# Reading a minibinder interface on a lipocalin-like domain-containing protein

The target is a lipocalin-like domain-containing protein from Cyclobacteriaceae.

Target sequence: MMKNGGLNFGKFSCLMLLISGMTLFGSCQDLEQAKEIFLSLSDIENLPESDTFPLVGTRWRLLGFGEEGSERIRIAEPSETDSQLWLEFFEDGTIEGRSSNNLLSGKFHNFSNNQFELLEFYVLSYALESGDGFYMTSSLKNADMGKVESKGLKIFYSENDRRHYMLFRHRHRR

Starting binder design: MIELMAKWVKLVLPQMSEEERKKFFEKVDEADEDDQPFVMLDIAEEFLKKRGQFRALNVIQYLHDEAYLN

A model of the two together, with the target as the first chain:
Amino acid sequence: MMKNGGLNFGKFSCLMLLISGMTLFGSCQDLEQAKEIFLSLSDIENLPESDTFPLVGTRWRLLGFGEEGSERIRIAEPSETDSQLWLEFFEDGTIEGRSSNNLLSGKFHNFSNNQFELLEFYVLSYALESGDGFYMTSSLKNADMGKVESKGLKIFYSENDRRHYMLFRHRHRR
Amino acid sequence: MIELMAKWVKLVLPQMSEEERKKFFEKVDEADEDDQPFVMLDIAEEFLKKRGQFRALNVIQYLHDEAYLN
């Protein structure tokens, strides 16, 4: 005998909505906060005196990530403050910096005015990263060298046998 | 560079309420012509901070820093 399955309809409907909602949430969670932004390299101003622009004594703010040969970069996402996603290089061969939520340290060796080898890199604190903070620290752990070029400081790393870089821009006082 | 600044600020304006846009234009109009691009970038930066749009904020902050280089 057929039953009025209000219970059956309700449970099956909720289960199907939950399954559909899980796949739709994946799509919908690409909302505006997670939206990718790209800039063309042609839209980025050249550094003044790029072949002699000082690596040391400049606060370098991460602008984005690129792949060698590509004409665009993906813009990096800080979490909230003006003081995130930066590196600074010192005369004694040390690097200091900040990801989204962690202090960074490292060592480098210049082999020309505008080129260096990244010798060491450490994350000095254990806070959970936000935005692109984890991708910044992950990429720095795989980085081997950097160069101040016309578009800014590039720090190169390899990922899946492809050459990538982080692009940093100098920060100026107002 | 100025065209890129205007493009990015215009992407912020549609997100503002009618009252926010009114205040934006009032503050820009109060500034001297030479200061107007900086006022526009300042307001855009504050707006993006408050709404948590930090990827776009990075672009606006880059443009703001470049404006000081002339």

All structures and binding effects described here are computed, not measured, and would need experiments to confirm them.

## I2L + Q61E

The first mutant joins I2L, in the binder's first helix, with Q61E, in its last. It performs on par with the starting design in silico, so the starting design remains the reference, the design against which each new mutant is compared.

In the reference, binder I2 has no lasting contact with the target, while binder Q61 hydrogen-bonds to target R61 and D82. After replacement, L2 rests against target K11 and L15, and E61 forms a salt bridge with target R61. The acid suits the arginine, but it also gives up the hydrogen bond to D82, which may be why the exchange comes out even.

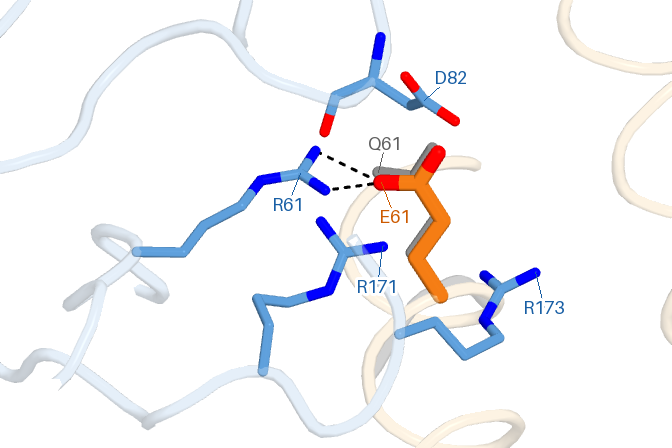
Q61E, with the old side chain gray, the new one orange and target residues R61, D82, R171 and R173 blue. Throughout, dashed lines are the polar contacts of just the one model drawn; the description keeps to bonds found in a majority of the models.

## E45D + F54N

This mutant shortens an acid in the third helix (E45D) and replaces an aromatic residue at the start of the last helix (F54N). It strongly underperforms the reference in silico, and the starting design is kept.

Binder E45 sits near target D82, an uncomfortable pairing of like charges. Binder F54 lies against target P78, S79 and E80, in a loop. The model cannot place the mutant reliably, so its new contacts can't be read. A plausible reason is that asparagine, small and polar, gives up the hydrophobic surface that F54 offers this loop, though the pair does not separate the two effects.

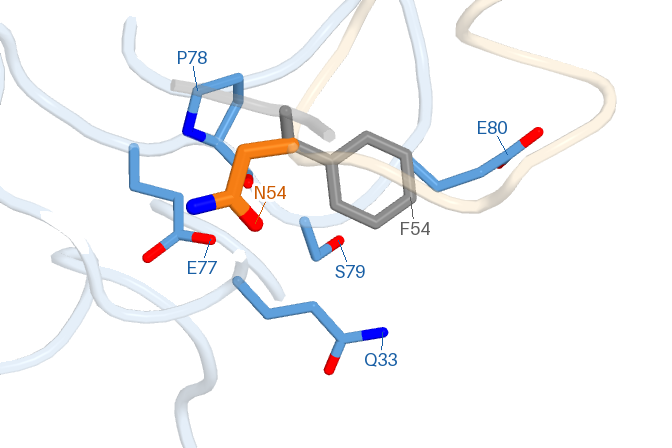
F54N, shown with target residues Q33, E77, P78, S79 and E80.

## L4G + R51K

Here L4G strips a side chain from the first helix, and R51K swaps one basic residue for another in the third. The mutant is expected to bind about as well as the reference, which stays unchanged.

Binder L4 leans on target D43, and G4 loses that contact. Binder R51 only grazes target Q33, and K51 does not reach the target steadily. Binder W8 also loses its contact with target I37. The likely reading is that leucine gains little from an acidic neighbor such as D43, so little is lost with it.

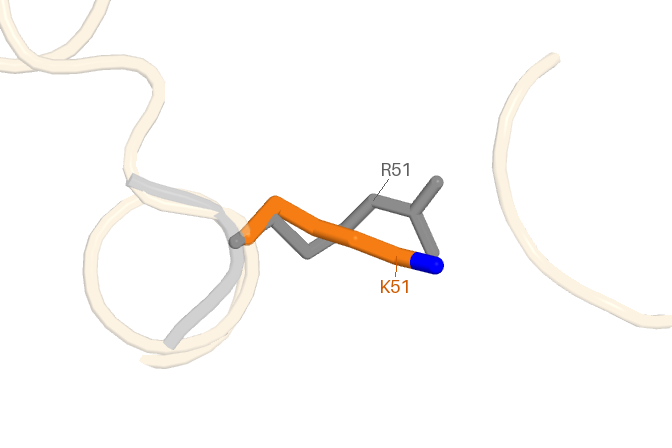
R51K, where no target residue is close enough to be drawn.

## Y62E + E66I

Both replacements fall in the last helix: Y62E puts an acid in place of an aromatic residue, and E66I puts a hydrophobic residue in place of an acid. The mutant is expected to be a far weaker binder, and the starting design remains the reference.

Binder Y62 covers target I44, L63 and R169, and its side chain hydrogen-bonds to the backbone of target E45. Binder E66 touches target E45 and forms a salt bridge with target R169. No trustworthy placement emerges for the mutant. Isoleucine cannot pair with R169, and glutamate is poorly suited to I44 and L63, so either change could plausibly do harm; the trial does not say which one does.

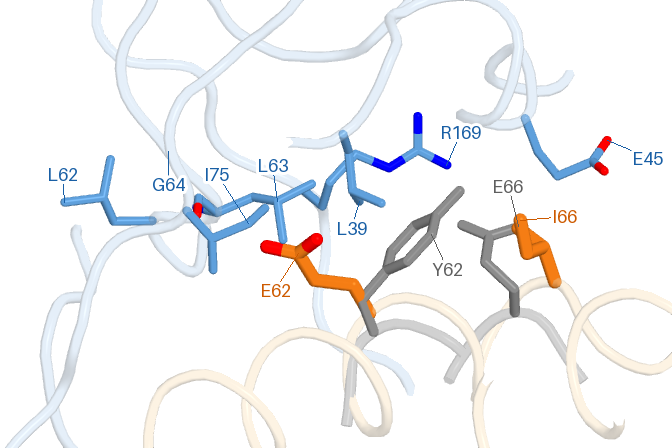
Y62E and E66I, shown with target residues L39, E45, L62, L63, G64, I75 and R169.

## F54H + Y62F

F54H exchanges one aromatic ring for a more polar one, while Y62F removes only a hydroxyl group. Together they underperform the reference by a wide margin in silico, and the starting design is kept.

Binder F54 again starts out against target P78, S79 and E80, and binder Y62 against target I44, L63 and R169, with its hydrogen bond to the backbone of E45. The mutant's pose is too uncertain to show what replaces these contacts. Phenylalanine keeps the ring but cannot make tyrosine's side-chain hydrogen bond, which may contribute to the loss, as may the more polar H54.

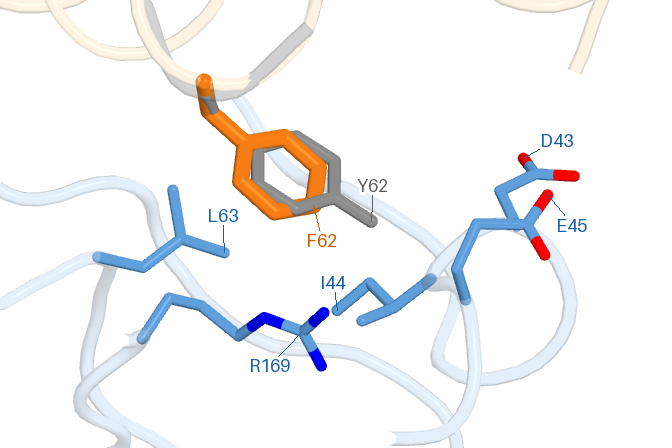
Y62F, shown with target residues D43, I44, E45, L63 and R169.

## E45H + R51Q

This mutant changes two residues of the third helix, E45H and R51Q. It matches the reference in silico, and the starting design carries on.

The acid at binder position 45 gives way to H45, which lightly brushes target D82. Q51 loses the faint contact that R51 had with target Q33. The whole pose shifts: binder A6 gains target L18, while binder Q61 loses its hydrogen bond to target R61. Relieving the like charges near D82 may help a little, but any benefit seems to be offset elsewhere.

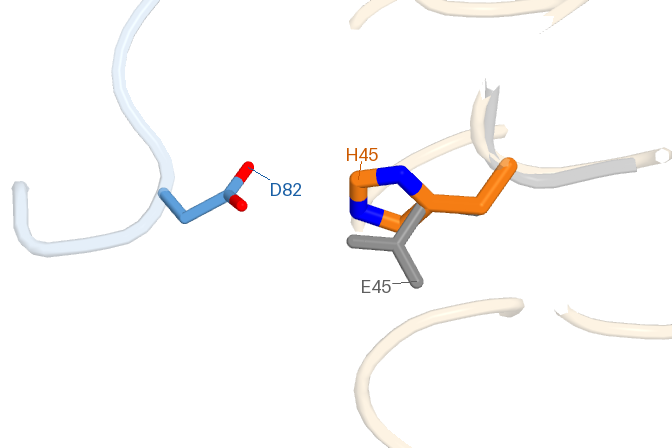
E45H, shown with target residue D82.

## L4E + Y68F

L4E brings a negative charge into the first helix, and Y68F removes a hydroxyl near the end of the last. The mutant is expected to bind about as well as the reference, so the starting design stays.

E4 still touches target D43, now with like charges close together. F68 leaves target R174 and settles against target H172 instead. The repulsion at D43 should be unfavorable, but the prediction hardly registers it, perhaps because this contact contributes little.

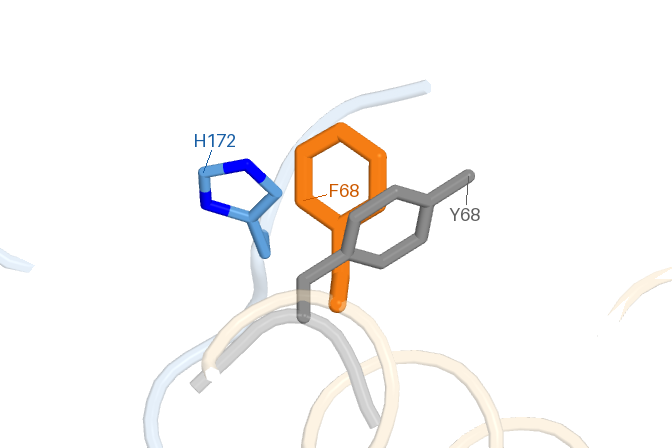
Y68F, shown with target residue H172.

## Q53L + L69A

Q53L places a hydrophobic residue in the loop before the last helix, and L69A trims a side chain near that helix's end. This mutant outperforms the reference in silico and becomes the new reference.

Binder Q53 has no steady target contact, whereas L53 lies against target L31 and E32. A69 keeps the contact with target H172 that L69 had. Elsewhere, binder M40 gains target M16 and binder Y68 gains target R173. Binder R55 moves away from the like charge of target R74, but loses its contacts with I75. New hydrophobic contact between L53 and L31 is a reasonable explanation, although the pair leaves the credit shared.

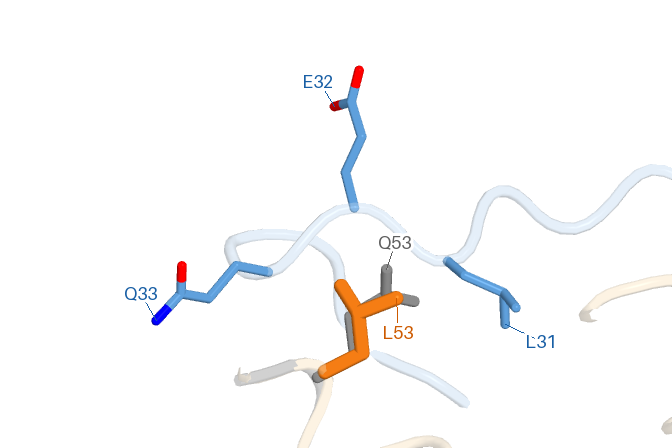
Q53L, shown with target residues L31, E32 and Q33.

## L11K + Y62M

L11K puts a positive charge in the first helix, and Y62M replaces the last helix's tyrosine with a flexible hydrophobic residue. The mutant is expected to be a far weaker binder, so the design with Q53L and L69A remains the reference.

Binder L11 rests against target L31, and binder Y62 holds its place by target I44, L63, R169 and the backbone of E45. The model finds no dependable pose for the mutant. Lysine is a poor match for L31, and methionine lacks tyrosine's hydroxyl; either loss could matter.

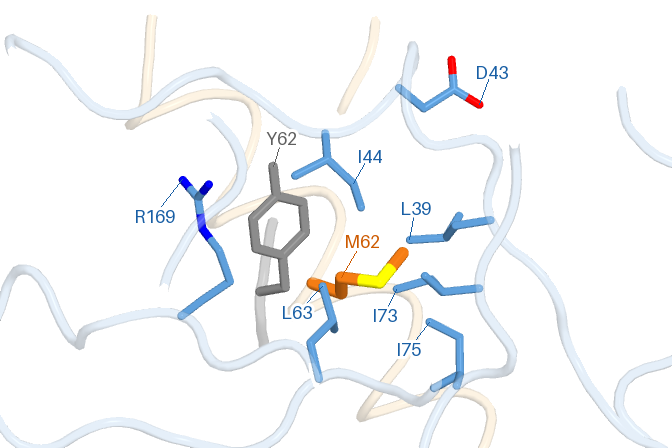
Y62M, shown with target residues L39, D43, I44, L63, I73, I75 and R169.

## D34E + D65E

Both replacements lengthen an acid by one carbon: D34E in the third helix and D65E in the last. The mutant underperforms the reference in silico, and the reference is retained.

Position 34 has no steady target contact before or after. Binder D65 forms salt bridges with target R61 and R173; E65 turns to R171 instead, and its side chain also hydrogen-bonds to the backbone of H172 and R173. Binder L4 gains target L39 and R51 gains a salt bridge with E32, while binder F25 loses M16. The longer acid may suffer from giving up R61, but with so many new contacts the result is not fully explained.

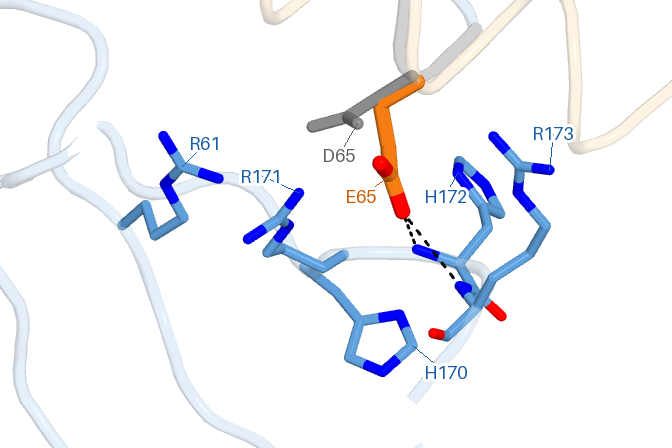
D65E, shown with target residues R61, H170, R171, H172 and R173.

## A6I + R55L

A6I enlarges a small residue in the first helix, and R55L removes a positive charge from the last. The mutant is expected to be a much weaker binder, and the reference does not change.

Binder A6 lightly meets target L15 and I19. Binder R55 does more: its side chain hydrogen-bonds to the backbone of target K35, lies along K35, I37 and E77, and forms a salt bridge with E77. The mutant has no reliable pose to compare. Leucine can make neither the salt bridge nor the hydrogen bond, a likely part of the loss, though A6I may contribute too.

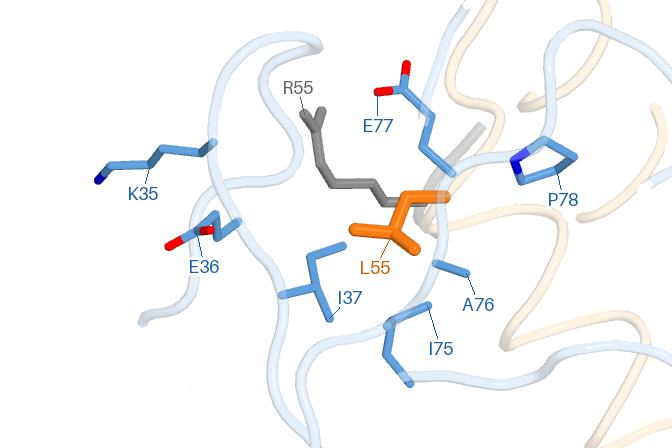
R55L, shown with target residues K35, E36, I37, I75, A76, E77 and P78.

## P14A + Q61E

P14A replaces a proline in the first helix, and Q61E returns, now in a different background. The mutant outperforms the reference in silico and takes its place.

Binder P14 has no steady contact, while A14 touches target F25. Binder Q61 hydrogen-bonds to target R61; E61 forms a salt bridge with it, though close to the like charge of D82. Binder R51 gains a salt bridge with E32 and V59 gains L39, while D65 loses its salt bridge with R61. Opposite charges at R61 may help, but Q61E brought no clear gain when paired with I2L, so the credit remains shared with P14A and the background.

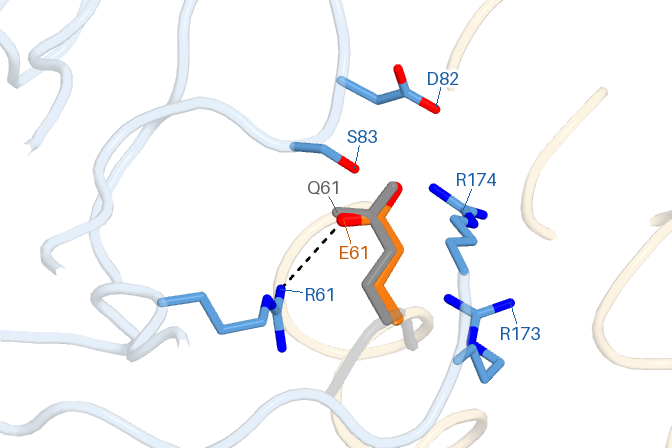
Q61E, shown with target residues R61, D82, S83, R173 and R174.

## Q15E + A67L

Q15E adds a negative charge to the first helix, and A67L enlarges a residue in the last. The mutant is expected to be a stronger binder than the reference and replaces it.

Both Q15 and E15 rest against target L31. Binder A67 touches target F12, yet the larger L67 only skims it. Nearby, L53 gains target Q33, E61 lies more fully against R61, and the side chain of R55 hydrogen-bonds to the backbone of Q33 instead of K35. Binder I2 loses F12, and R51 loses its salt bridge with E32. These contacts do not clearly explain the gain.

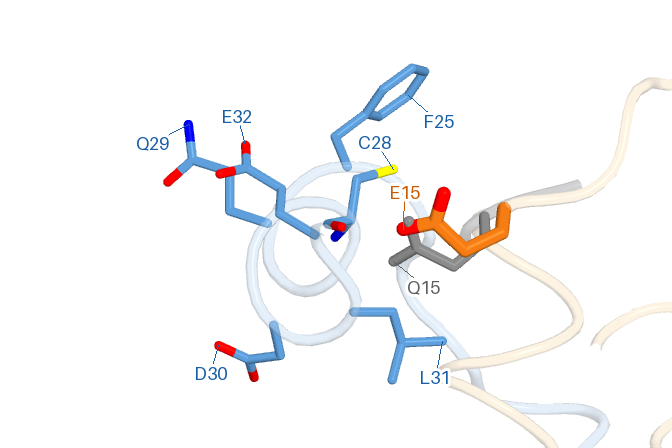
Q15E, shown with target residues F25, C28, Q29, D30, L31 and E32.

## E45K + N58Q

E45K reverses a charge in the third helix, and N58Q lengthens an amide in the last. The mutant falls far behind the reference in silico, and the reference stands.

Position 45 has no steady target contact with either residue. Binder N58, by contrast, hydrogen-bonds to target R61 and to the backbone of L62, L63 and A76, while resting against I75 and P78. Q58 keeps I75 and P78 but loses every one of those hydrogen bonds. The longer side chain probably fits this polar network poorly, though E45K is not ruled out as a contributor.

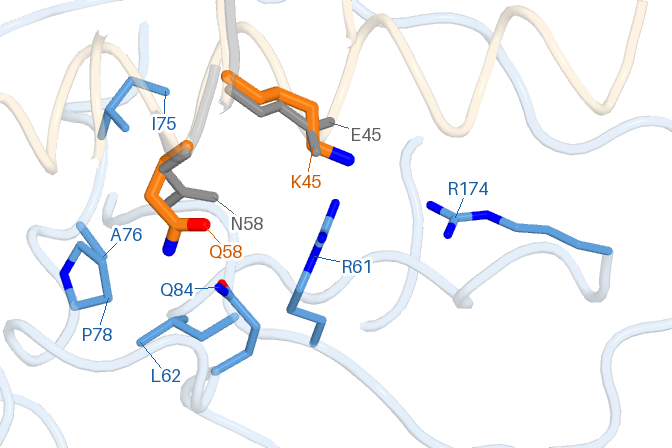
N58Q and E45K, shown with target residues R61, L62, I75, A76, P78, Q84 and R174.

## I2Y + F54L

I2Y introduces an aromatic residue near the start of the binder, and F54L exchanges one hydrophobic residue for another. The mutant is predicted to bind about as well as the reference, which is kept.

Binder I2 sits against target K11 and C14; Y2 has only slight contact with L7 and K11. L54 keeps F54's neighbors, P78, S79 and E80. Binder M5 loses L15 and binder F25 loses I19. Leucine is still hydrophobic, which may be enough for this loop.

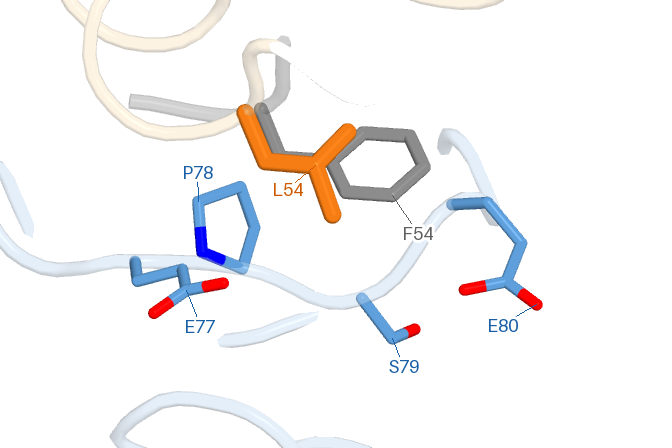
F54L, shown with target residues E77, P78, S79 and E80.

## M1Y + V9W

M1Y changes the binder's first residue, and V9W puts a very large side chain in the first helix. The mutant is expected to be a far weaker binder, and the reference is retained.

The backbone of binder M1 hydrogen-bonds to target E45, and M1 also lies against that residue. Binder V9 touches target I19. The mutant yields no pose firm enough to interpret. Tryptophan may simply be too bulky beside I19, but M1Y could share the blame.

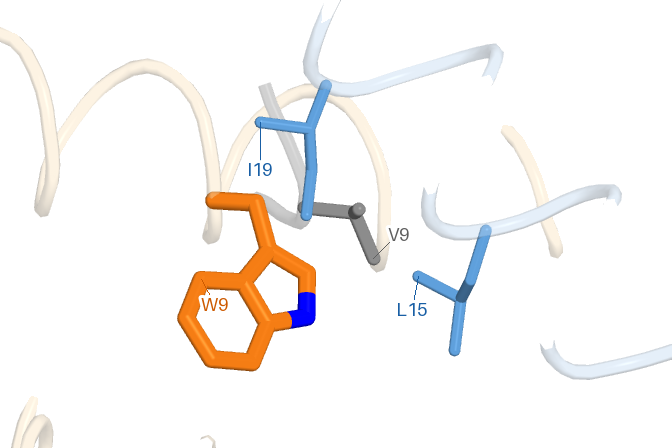
V9W, shown with target residues L15 and I19.

## The overall best design

The best design is the mutant completed by Q15E + A67L. It carries P14A, Q15E, Q53L, Q61E, A67L and L69A, and is expected to be a much stronger binder than the starting design.

Final binder sequence: MIELMAKWVKLVLAEMSEEERKKFFEKVDEADEDDQPFVMLDIAEEFLKKRGLFRALNVIEYLHDELYAN

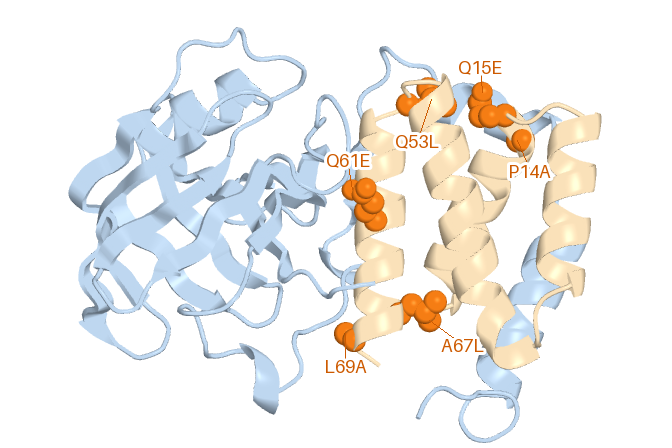
The whole final complex, with the target pale blue, the binder pale orange and the side chains that differ from the start as orange spheres.

## What this target wants from a binder

The predictions favor a last helix that mixes aromatic, polar and charged side chains. At position 62, tyrosine serves both the hydrophobic I44 and L63 and the backbone of E45; every mutant that replaces it fares far worse, though always alongside a second change. Asparagine at 58 suits the hydrogen-bonding groups around R61 to L63 and A76, and the longer glutamine appears to lose them.

Charges should answer the target's own. Arginine at 55 pairs with E77, glutamate at 66 with R169, and aspartate at 65 with R61. Glutamate at 61 also pairs with R61, but its benefit seems to depend on its partners or background.

Hydrophobic side chains are favored at 54, beside P78, where leucine does as well as phenylalanine in its pair, while asparagine and histidine appear only in mutants that fare far worse. Leucine is also favored at 53 and 11, near L31. Along the first helix, small residues at 6 and 9 look prudent near L15, L18 and I19, although neither larger replacement was tested alone.

Positions 2, 4, 51 and 68 tolerate the changes tried and seem less critical. The main things to avoid are losing the charge at 55 or 66, disturbing Y62 or N58, and placing a polar residue at 54 or a charged one at 11. Because the replacements came in pairs, these remain leanings, best checked one residue at a time.